# Substitutions in a nanobody designed against a NIPSNAP domain

The target is a NIPSNAP domain-containing protein from Actinomycetota.

Target sequence: MATVQLRRYELVPDELDAFVAWFPRIVPVREKYGFRVLFAYLDREQNQFVWAVAHDGDFEAALEVYNASPERAAVFADQPKRVAEMHLSYVEPLVG

Starting nanobody, numbered sequentially along the chain: EVQLVESGGGLVQAGGSLRLSCVASGITIRNEVMAWYRQPPGNERDWVATIYRSATNYADSVKGRFTVSRDNAKNTLYLQMNSLEPEDTATYYCWDFLRRIWGQGTLVTVSS

Backbone model:
């Protein structure tokens, strides 16, 4: 049974393109730690990035390992803050 | 059909320069997230640089030496590689993020 987390980011002004240029670096790290990236959408009008990840096992346990991983640390080490607010929730897929 | 075709690889002495090209067909790369990866002999594929519109991002190992760019009129992605080191020896791949499509690769060999 997959757990799905929706991630909605309000970006720092003028950082949207730079965030998108960085984003592909994190996708393989998420996948290495058992997450699937279900979708990623750029909402340019609202300056938001909206994406979702799924995990088939214990989501919180996997997240803890991923958050502590050296691969994740390396991807974030050289990046300035680009996310002004982060809204995360566990969601139930209805169509898809 | 979508294709990415890399060229410009070859043998170069340490300290030298090369410019790699990636010609895209079947897609327009203007608004695509495009990247360069490289695979050193016997190793996994490593990220090198990404471009989206005018924004760029570089791996620490190449920052200041490599420049990714694009010519939208020619539908071509470039990687200008300066101050090459033996550690830069690899097959270089062009990559489209949305479609997860790779080119065939172009070999760069840097001799000491």
């Amino acid at each position: 049974m997959a757990t799905v987390q929706l991630r909605r980011y309000e970006l720092v002004p003028d950082e949207l393109d730079a965030f998108v240029a960085w984003f592909p670096r994190i996708v393989p790290v998420r996948e290495k730690y058992g997450f699937r990236v279900l979708f990623a959408y750029l909402d340019r009008e609202q300056n938001q990035f909206v994406w979702a990840v799924a995990h088939d096992g214990d989501f919180e346990a996997a997240l803890e390992v991923y958050n502590a991983s050296p691969e994740r640390a390396a991807v974030f080490a050289d990046q300035p803050k680009r996310v002004a607010e982060m809204h995360l929730s566990y969601v139930e897929p209805l169509v898809g | 059909e979508v294709q990415l075709v890399e060229s410009g690889g070859g043998l170069v002495q340490a300290g030298g320069s090369l410019r790699l090209s990636c010609v895209a067909s079947g897609i327009t790369i203007r608004n695509e997230v495009m990247a360069w990866y490289r695979q050193p002999p016997g190793n996994e594929r490593d990220w090198v640089a990404t471009i989206y519109r005018s924004a760029t991002n570089y791996a620490d190992s190449v920052k200041g030496r490599f420049t990714v760019s694009r010519d939208n009129a020619k539908n071509t992605l470039y990687l200008q590689m300066n101050s090459l080191e033996p550690e830069d020896t690899a097959t270089y791949y062009c990559w489209d993020f949305l479609r997860r499509i790779w080119g065939q690769g172009t070999l760069v060999t840097v001799s000491s």

All structures and binding outcomes described here are computed predictions, not laboratory measurements.

## Variant 1: Tyr58 to Phe

Changing Tyr58 to Phe in the nanobody's CDR2 leaves predicted affinity about the same. The tyrosine only grazes target Asp78, and the phenylalanine makes no lasting contact, so the hydroxyl appears to contribute little. The starting design remains the current lead.

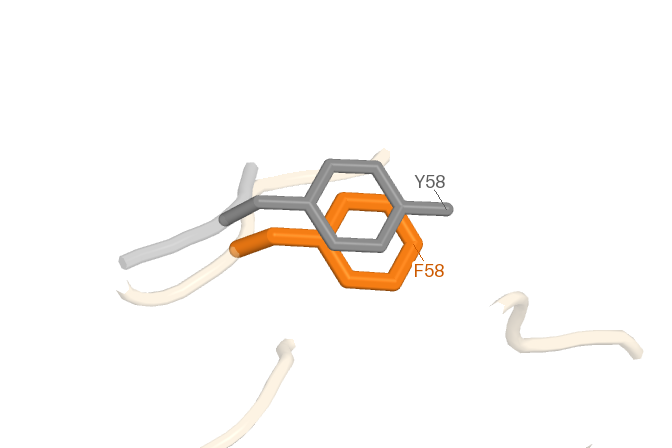
Tyr58 to Phe, with the old side chain gray and the new one orange; target residues, blue in these close-ups, are too distant to appear here. In every panel, a dashed line is a polar contact in that particular model; the text counts only contacts that most of the models share.

## Variant 2: Arg100 to Gly

Arg100 to Gly, in CDR3, is expected to hurt and is not kept. Glycine has no side chain to maintain the arginine's salt bridge with target Glu31, and it may also loosen the loop. Elsewhere, nanobody Asn57 loses its hydrogen bond to target Arg25.

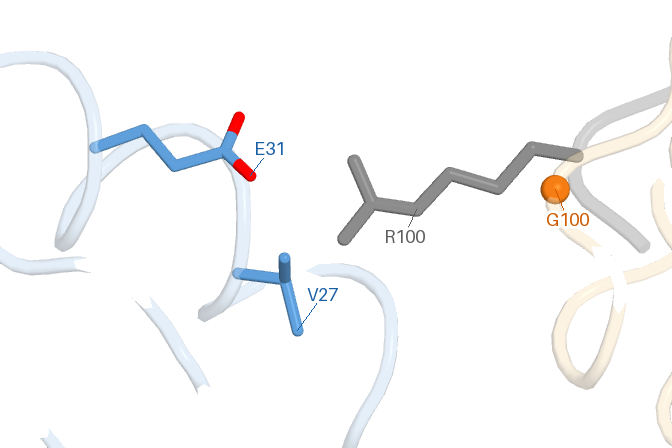
Arg100 to Gly, beside target Val27 and Glu31.

## Variant 3: Thr56 to Val

With Thr56 to Val in CDR2, the design ranks about level with the current lead, which stays in place. Neither of these similarly shaped residues contacts the target consistently. The hydrogen bond from nanobody Asn57 to target Arg25 disappears here too, suggesting that its loss is not the main cost in variant 2.

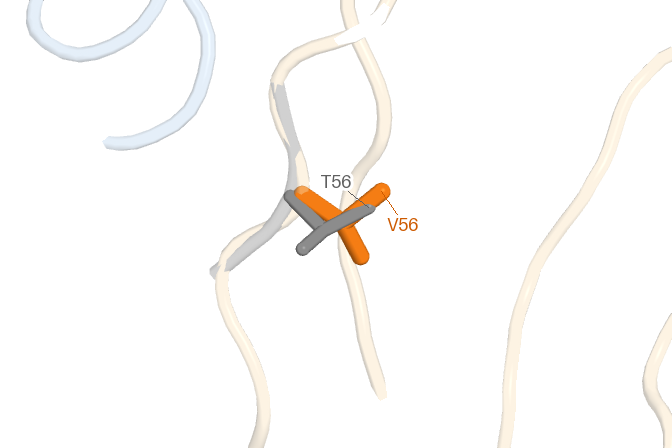
Thr56 to Val, with no target residue near enough to draw.

## Variant 4: Ala55 to Ser, Phe97 to His and Arg100 to Asn

Combining Ala55 to Ser in CDR2 with Phe97 to His and Arg100 to Asn in CDR3 gives much lower predicted affinity, and none is kept. In the current lead, Ala55 rests against target Asp17 and Ala18, Phe97 covers target Phe23, Pro24 and Val27, and Arg100 pairs with target Glu31. The variant cannot be placed reliably on the target. Losing both hydrophobic surface and a charge pair is a plausible cause, but the three effects cannot be separated.

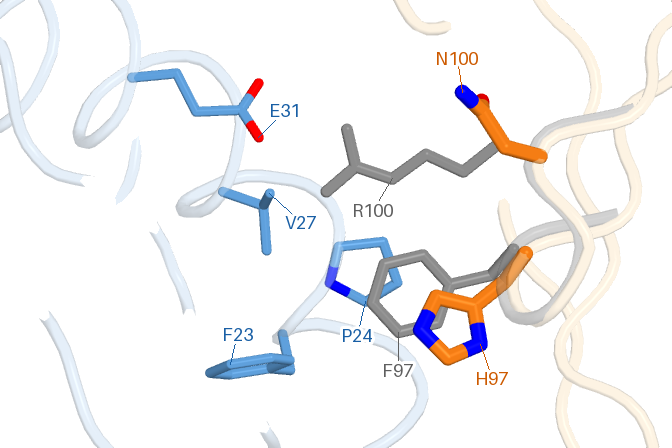
Phe97 to His and Arg100 to Asn, overlaid on the earlier design's pose near target Phe23, Pro24, Val27 and Glu31.

## Variant 5: Arg53 to Met, Asn57 to Glu and Arg100 to Phe

A variant with Arg53 to Met and Asn57 to Glu in CDR2, plus Arg100 to Phe in CDR3, ranks far lower and is set aside. Before the change, Arg53 lies against target Asp17 and Arg44, Asn57 hydrogen-bonds to target Arg25 and Gln79, and Arg100 pairs with target Glu31. Methionine might relieve repulsion from target Arg44, while phenylalanine cannot form a salt bridge. The new binding geometry is too uncertain to show which change matters.

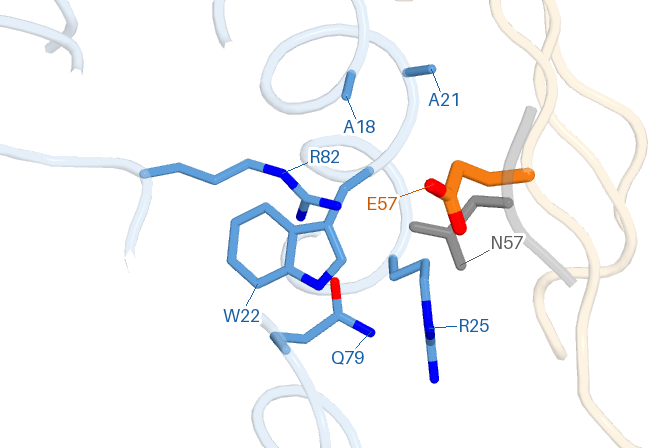
Asn57 to Glu, among target residues including Ala21, Trp22, Arg25 and Gln79.

## Variant 6: Asn57 to Asp, Tyr58 to Phe and Phe97 to Tyr

Together, Asn57 to Asp and Tyr58 to Phe in CDR2 and Phe97 to Tyr in CDR3 raise predicted affinity. This variant becomes the current lead.

Asp57 replaces the hydrogen bonds to target Arg25 and Gln79 with a salt bridge to Arg25, adding a complementary charge at almost the same size. Phe58 brushes that arginine instead of target Asp78. Tyr97 keeps contact with target Pro24 but gives up Phe23 and Val27. Nanobody Val33 also loses its packing against target Pro24, and nanobody Arg100 its salt bridge to target Glu31. The new charge pair is an attractive explanation, but this comparison isolates none of the substitutions.

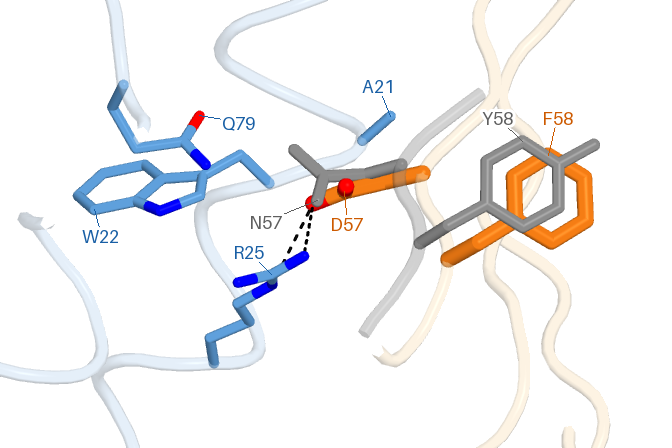
Asn57 to Asp and Tyr58 to Phe, with target Ala21, Trp22, Arg25 and Gln79.

## Variant 7: Ala55 to Ser, Thr56 to Ile and Tyr97 to Phe

With Ala55 to Ser and Thr56 to Ile in CDR2 and Tyr97 to Phe in CDR3, the nanobody is predicted to bind much more weakly. Ser55 keeps alanine's contact with target Asp17 and adds packing and a hydrogen bond at target Ala18, the latter to its backbone. Position 56 stays out of contact. Phe97 regains target Phe23 and Val27, nanobody Val33 and Trp95 meet target Pro24, and the Arg100 salt bridge to target Glu31 returns. These gains do not explain the decline, and the current lead stands.

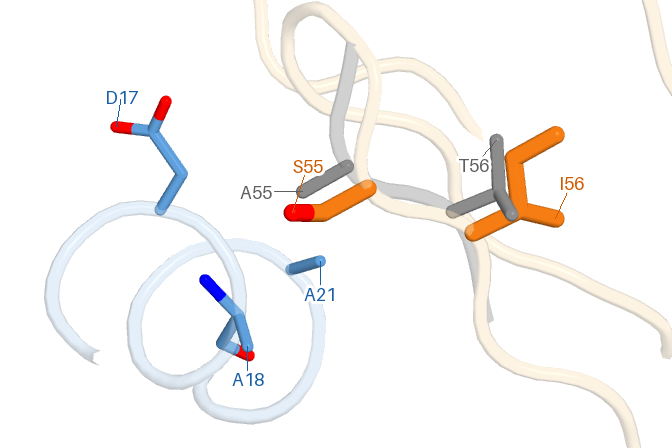
Ala55 to Ser and Thr56 to Ile, near target Asp17, Ala18 and Ala21.

## Variant 8: Tyr52 to Arg

Tyr52 to Arg in CDR2 is expected to hurt greatly and is dropped. The tyrosine nestles among target Asp17, Val20, Ala21 and Leu42 and hydrogen-bonds to target Arg44. No dependable arrangement emerges for the variant. A flexible, positive side chain probably fits this partly hydrophobic patch poorly, especially beside another arginine.

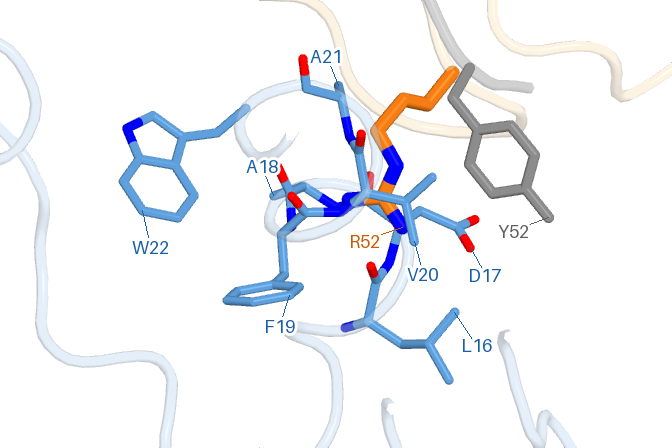
Tyr52 to Arg, overlaid on the earlier design's pose beside target Leu16 through Trp22.

## Variant 9: Ala55 to Pro

Changing Ala55 to Pro in CDR2 lowers predicted affinity, so alanine stays. Proline retains the contact with target Asp17 and adds one with Ala18, so lost packing is not the explanation. Its ring restricts the backbone and removes an amide hydrogen, which may not suit this loop.

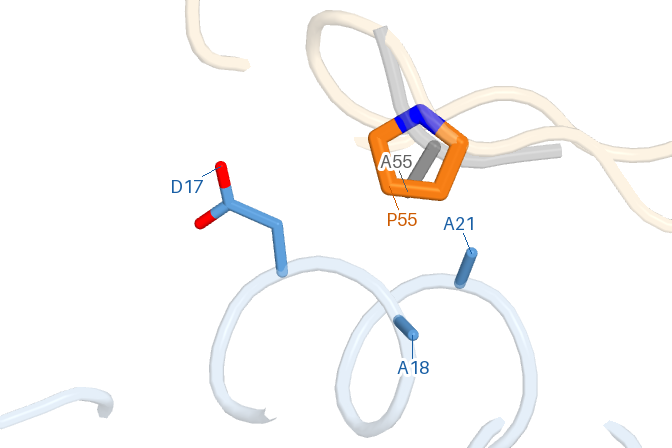
Ala55 to Pro, with target Asp17, Ala18 and Ala21.

## Variant 10: Asp57 to Trp

The Asp57 to Trp variant, altered in CDR2, ranks far below the current lead and is discarded. Its position on the target is uncertain. A bulky, neutral indole cannot replace aspartate's salt bridge with target Arg25, and it may also crowd the target helix.

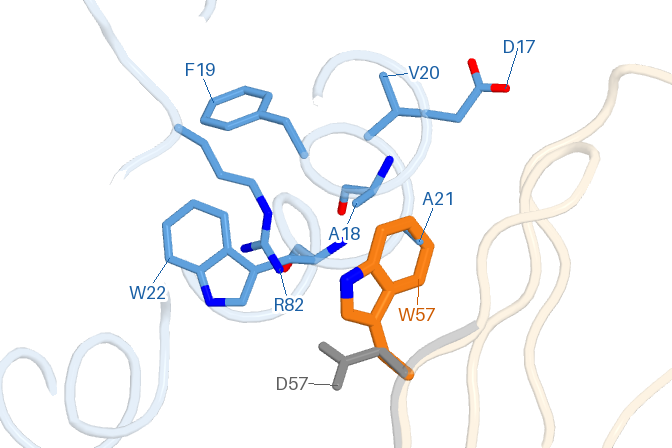
Asp57 to Trp, superimposed on the earlier design's pose with target Asp17 through Trp22 and Arg82.

## Variant 11: Tyr52 to His

After Tyr52 to His in CDR2, predicted affinity is much lower, and tyrosine is retained. The complex is again poorly defined. Histidine is aromatic but smaller and more polar, so it probably cannot both cover target Val20, Ala21 and Leu42 and reach target Arg44 as tyrosine does.

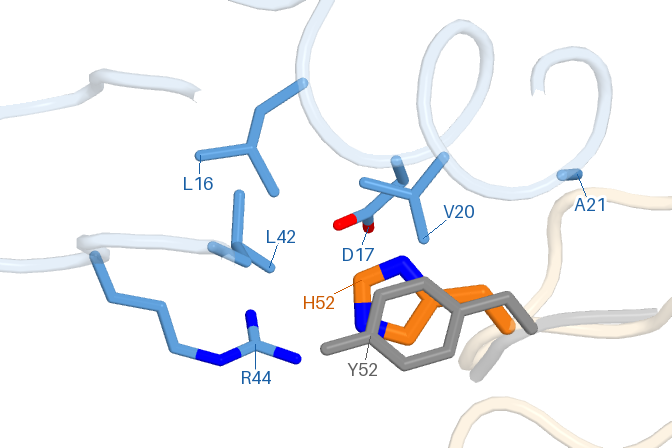
Tyr52 to His, among target residues including Asp17, Val20, Ala21, Leu42 and Arg44.

## Variant 12: Thr56 to Val

Made on the design from variant 6, Thr56 to Val in CDR2 is expected to help, and it joins the current lead. Position 56 still has no lasting target contact, but neighboring Asp57 now packs against target Ala21, suggesting an indirect effect on loop shape. The same substitution is neutral in variant 3, so its value appears to depend on the surrounding sequence.

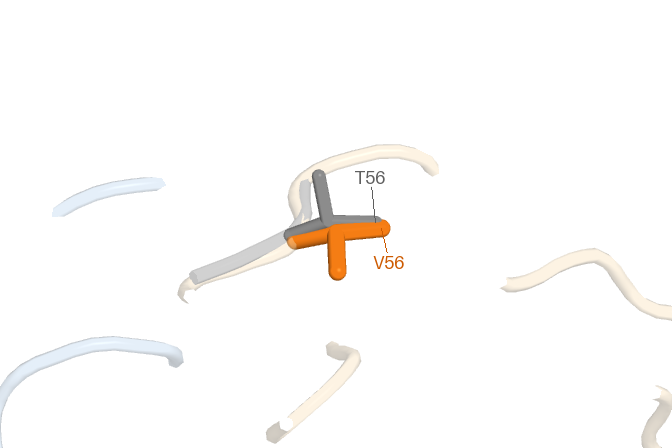
Thr56 to Val, with no target residue within drawing range.

## Variant 13: Arg30 to Ser

Arg30 to Ser in CDR1 makes no appreciable difference to the ranking and is not carried forward. Neither side chain engages the target steadily, which probably explains why such a large change in size and charge is tolerated.

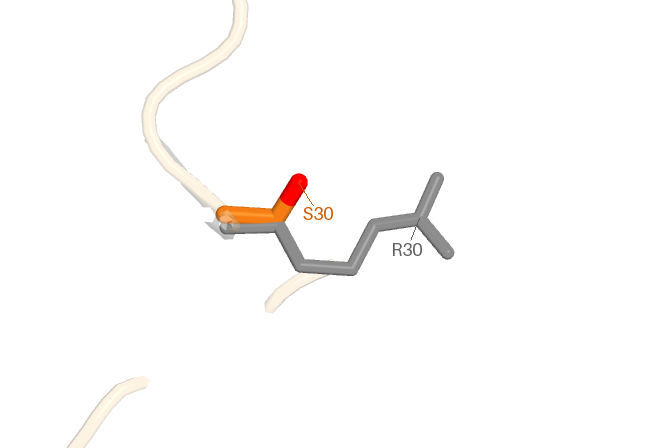
Arg30 to Ser, with no target residue close enough to show.

## Variant 14: Tyr97 to Phe

On its own, Tyr97 to Phe in CDR3 sharply lowers predicted affinity, so tyrosine stays. Phenylalanine extends the contact from target Pro24 to Phe23 and Val27. Nanobody Val33 and Trp95 gain packing on target Pro24, and nanobody Arg100 pairs with target Glu31. In CDR2, however, Asp57 loses its packing on target Ala21 and Phe58 loses a backbone hydrogen bond to target Arg25.

This comparison isolates the tyrosine hydroxyl as important in this background. One inference is that tyrosine favors an orientation that seats CDR2 well, which is worth more than extra CDR3 contacts. The same substitution may account for much of the decline in variant 7.

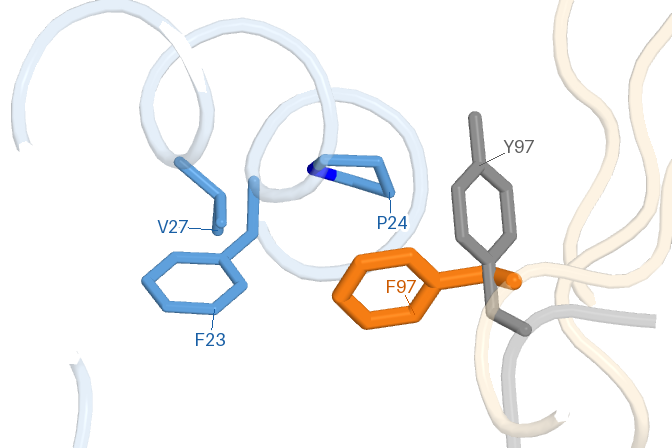
Tyr97 to Phe, beside target Phe23, Pro24 and Val27.

## Variant 15: Val33 to Leu

With Val33 to Leu in CDR1, the nanobody is predicted to bind more tightly and becomes the current lead. Valine only skims target Val20 and Pro24, whereas the longer leucine packs against both, plausibly filling a hydrophobic gap. Nanobody Arg53 also gains a salt bridge with target Asp17, which may contribute.

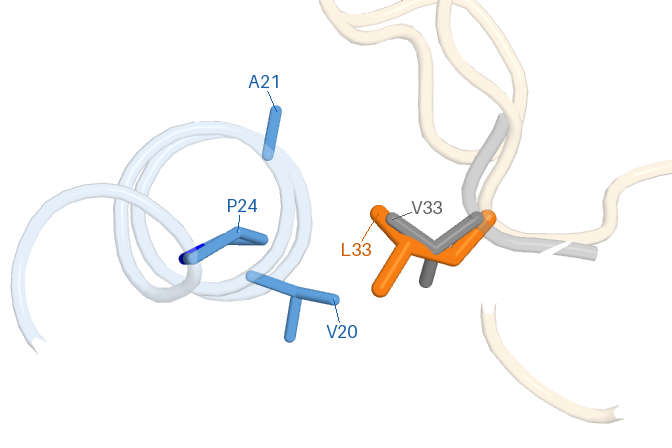
Val33 to Leu, facing target Val20, Ala21 and Pro24.

## Variant 16: Leu33 to Ile

Leu33 to Ile in CDR1 ranks lower and is not adopted. Isoleucine keeps target Val20 but misses Pro24. Elsewhere, nanobody Ala55 gains contact with target Ala18, while nanobody Asp57 loses contact with target Trp22. The isomers are equal in size, so shape probably matters: leucine branches farther from the backbone and can spread across both partners.

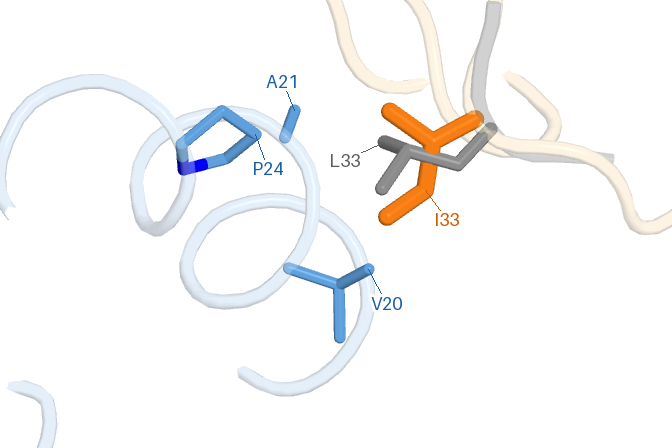
Leu33 to Ile, facing target Val20, Ala21 and Pro24.

## Variant 17: Leu33 to Ile, Thr50 to Arg and Phe58 to Pro

Combining Leu33 to Ile in CDR1 with Thr50 to Arg and Phe58 to Pro in CDR2 is expected to hurt severely, and the current lead is unchanged. Beforehand, Leu33 spans target Val20 and Pro24, Thr50 sits against target Ala21, and Phe58 makes its backbone hydrogen bond to target Arg25. The variant's contacts cannot be assigned with confidence. Isoleucine is already unfavorable alone, arginine may be too large, and proline may distort the backbone, but their shares are unknown.

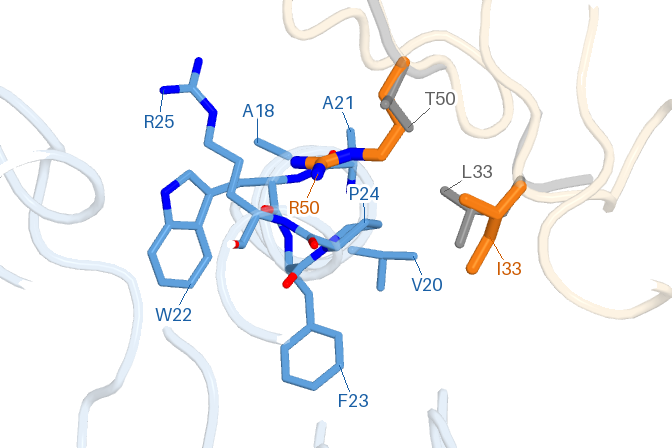
Leu33 to Ile and Thr50 to Arg, overlaid on the earlier design's pose near target Val20, Ala21, Pro24 and Arg25.

## Variant 18: Thr50 to Tyr, Tyr52 to Phe and Asp57 to Leu

The CDR2 substitutions Thr50 to Tyr, Tyr52 to Phe and Asp57 to Leu together give far lower predicted affinity and are rejected. They put a large ring where threonine meets target Ala21, remove the hydroxyl from the residue that bonds to target Arg44, and erase the charge paired with target Arg25. Any of these could contribute, and there is no trustworthy modelled complex to distinguish them.

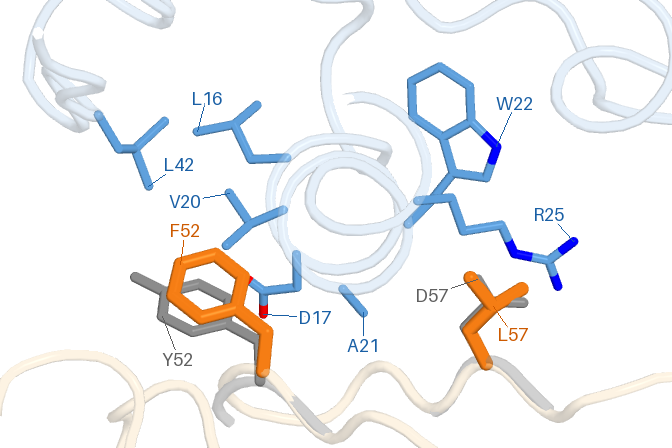
Tyr52 to Phe and Asp57 to Leu, superimposed on the earlier design's pose near target Asp17, Val20, Ala21, Arg25 and Leu42.

## Variant 19: Leu33 to Ala

Shortening Leu33 to Ala in CDR1 yields a variant predicted to bind much more weakly, so leucine stays. The methyl group no longer reaches target Val20 or Pro24. Nanobody Trp47 picks up target Pro24, nanobody Tyr52 trades target Ala21 for Leu16, and nanobody Asp57 adds packing on target Arg25. These adjustments apparently cannot make up for the missing leucine.

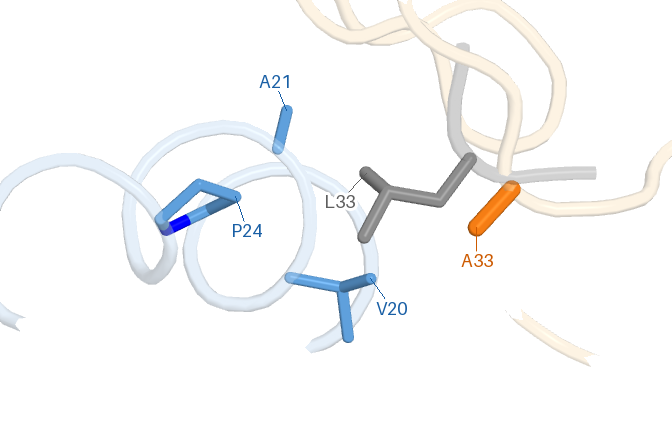
Leu33 to Ala, with target Val20, Ala21 and Pro24.

## The resulting design

The best design overall is variant 15, which carries Val33 to Leu, Thr56 to Val, Asn57 to Asp, Tyr58 to Phe and Phe97 to Tyr. It ranks far higher than the starting nanobody, and its interface is predicted with confidence.

Final sequence: EVQLVESGGGLVQAGGSLRLSCVASGITIRNELMAWYRQPPGNERDWVATIYRSAVDFADSVKGRFTVSRDNAKNTLYLQMNSLEPEDTATYYCWDYLRRIWGQGTLVTVSS

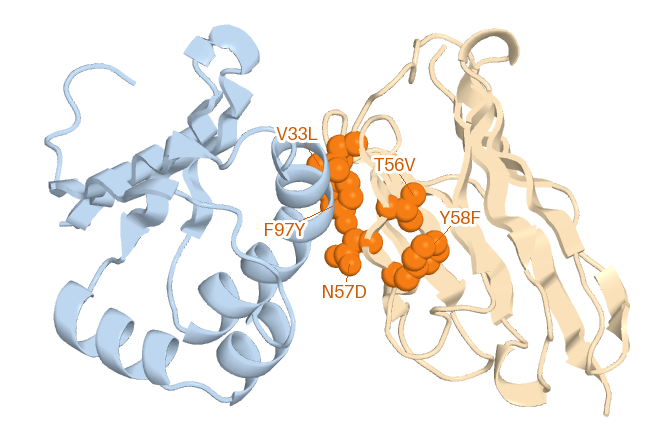
The final complex, with the target pale blue, the nanobody pale orange and the side chains that differ from the start as orange spheres.

## What this target wants from a binder

The predictions favor a binder that fits closely along the target's helical surface from Asp17 to Arg25, chiefly through CDR2. At nanobody position 52 they favor tyrosine, whose ring covers target Val20, Ala21 and Leu42 while it hydrogen-bonds to target Arg44. At position 57 they favor a short acidic side chain opposite target Arg25, a residue also met by framework Trp47 and a backbone hydrogen bond from nanobody Phe58. Nanobody Thr50 adds compact packing on target Ala21, and nanobody Arg53 pairs with target Asp17.

Outside CDR2, the preferred nanobody residues are leucine at 33, spanning target Val20 and Pro24, and tyrosine at 97, resting on target Pro24. Valine at 56 appears to help indirectly once Asp57, Phe58 and Tyr97 are present.

The predictions disfavor shorter or beta-branched residues at nanobody position 33, arginine or histidine at 52, proline at 55 and tryptophan at 57. They also disfavor returning to phenylalanine at 97, where broader contact with the target accompanies much lower predicted affinity.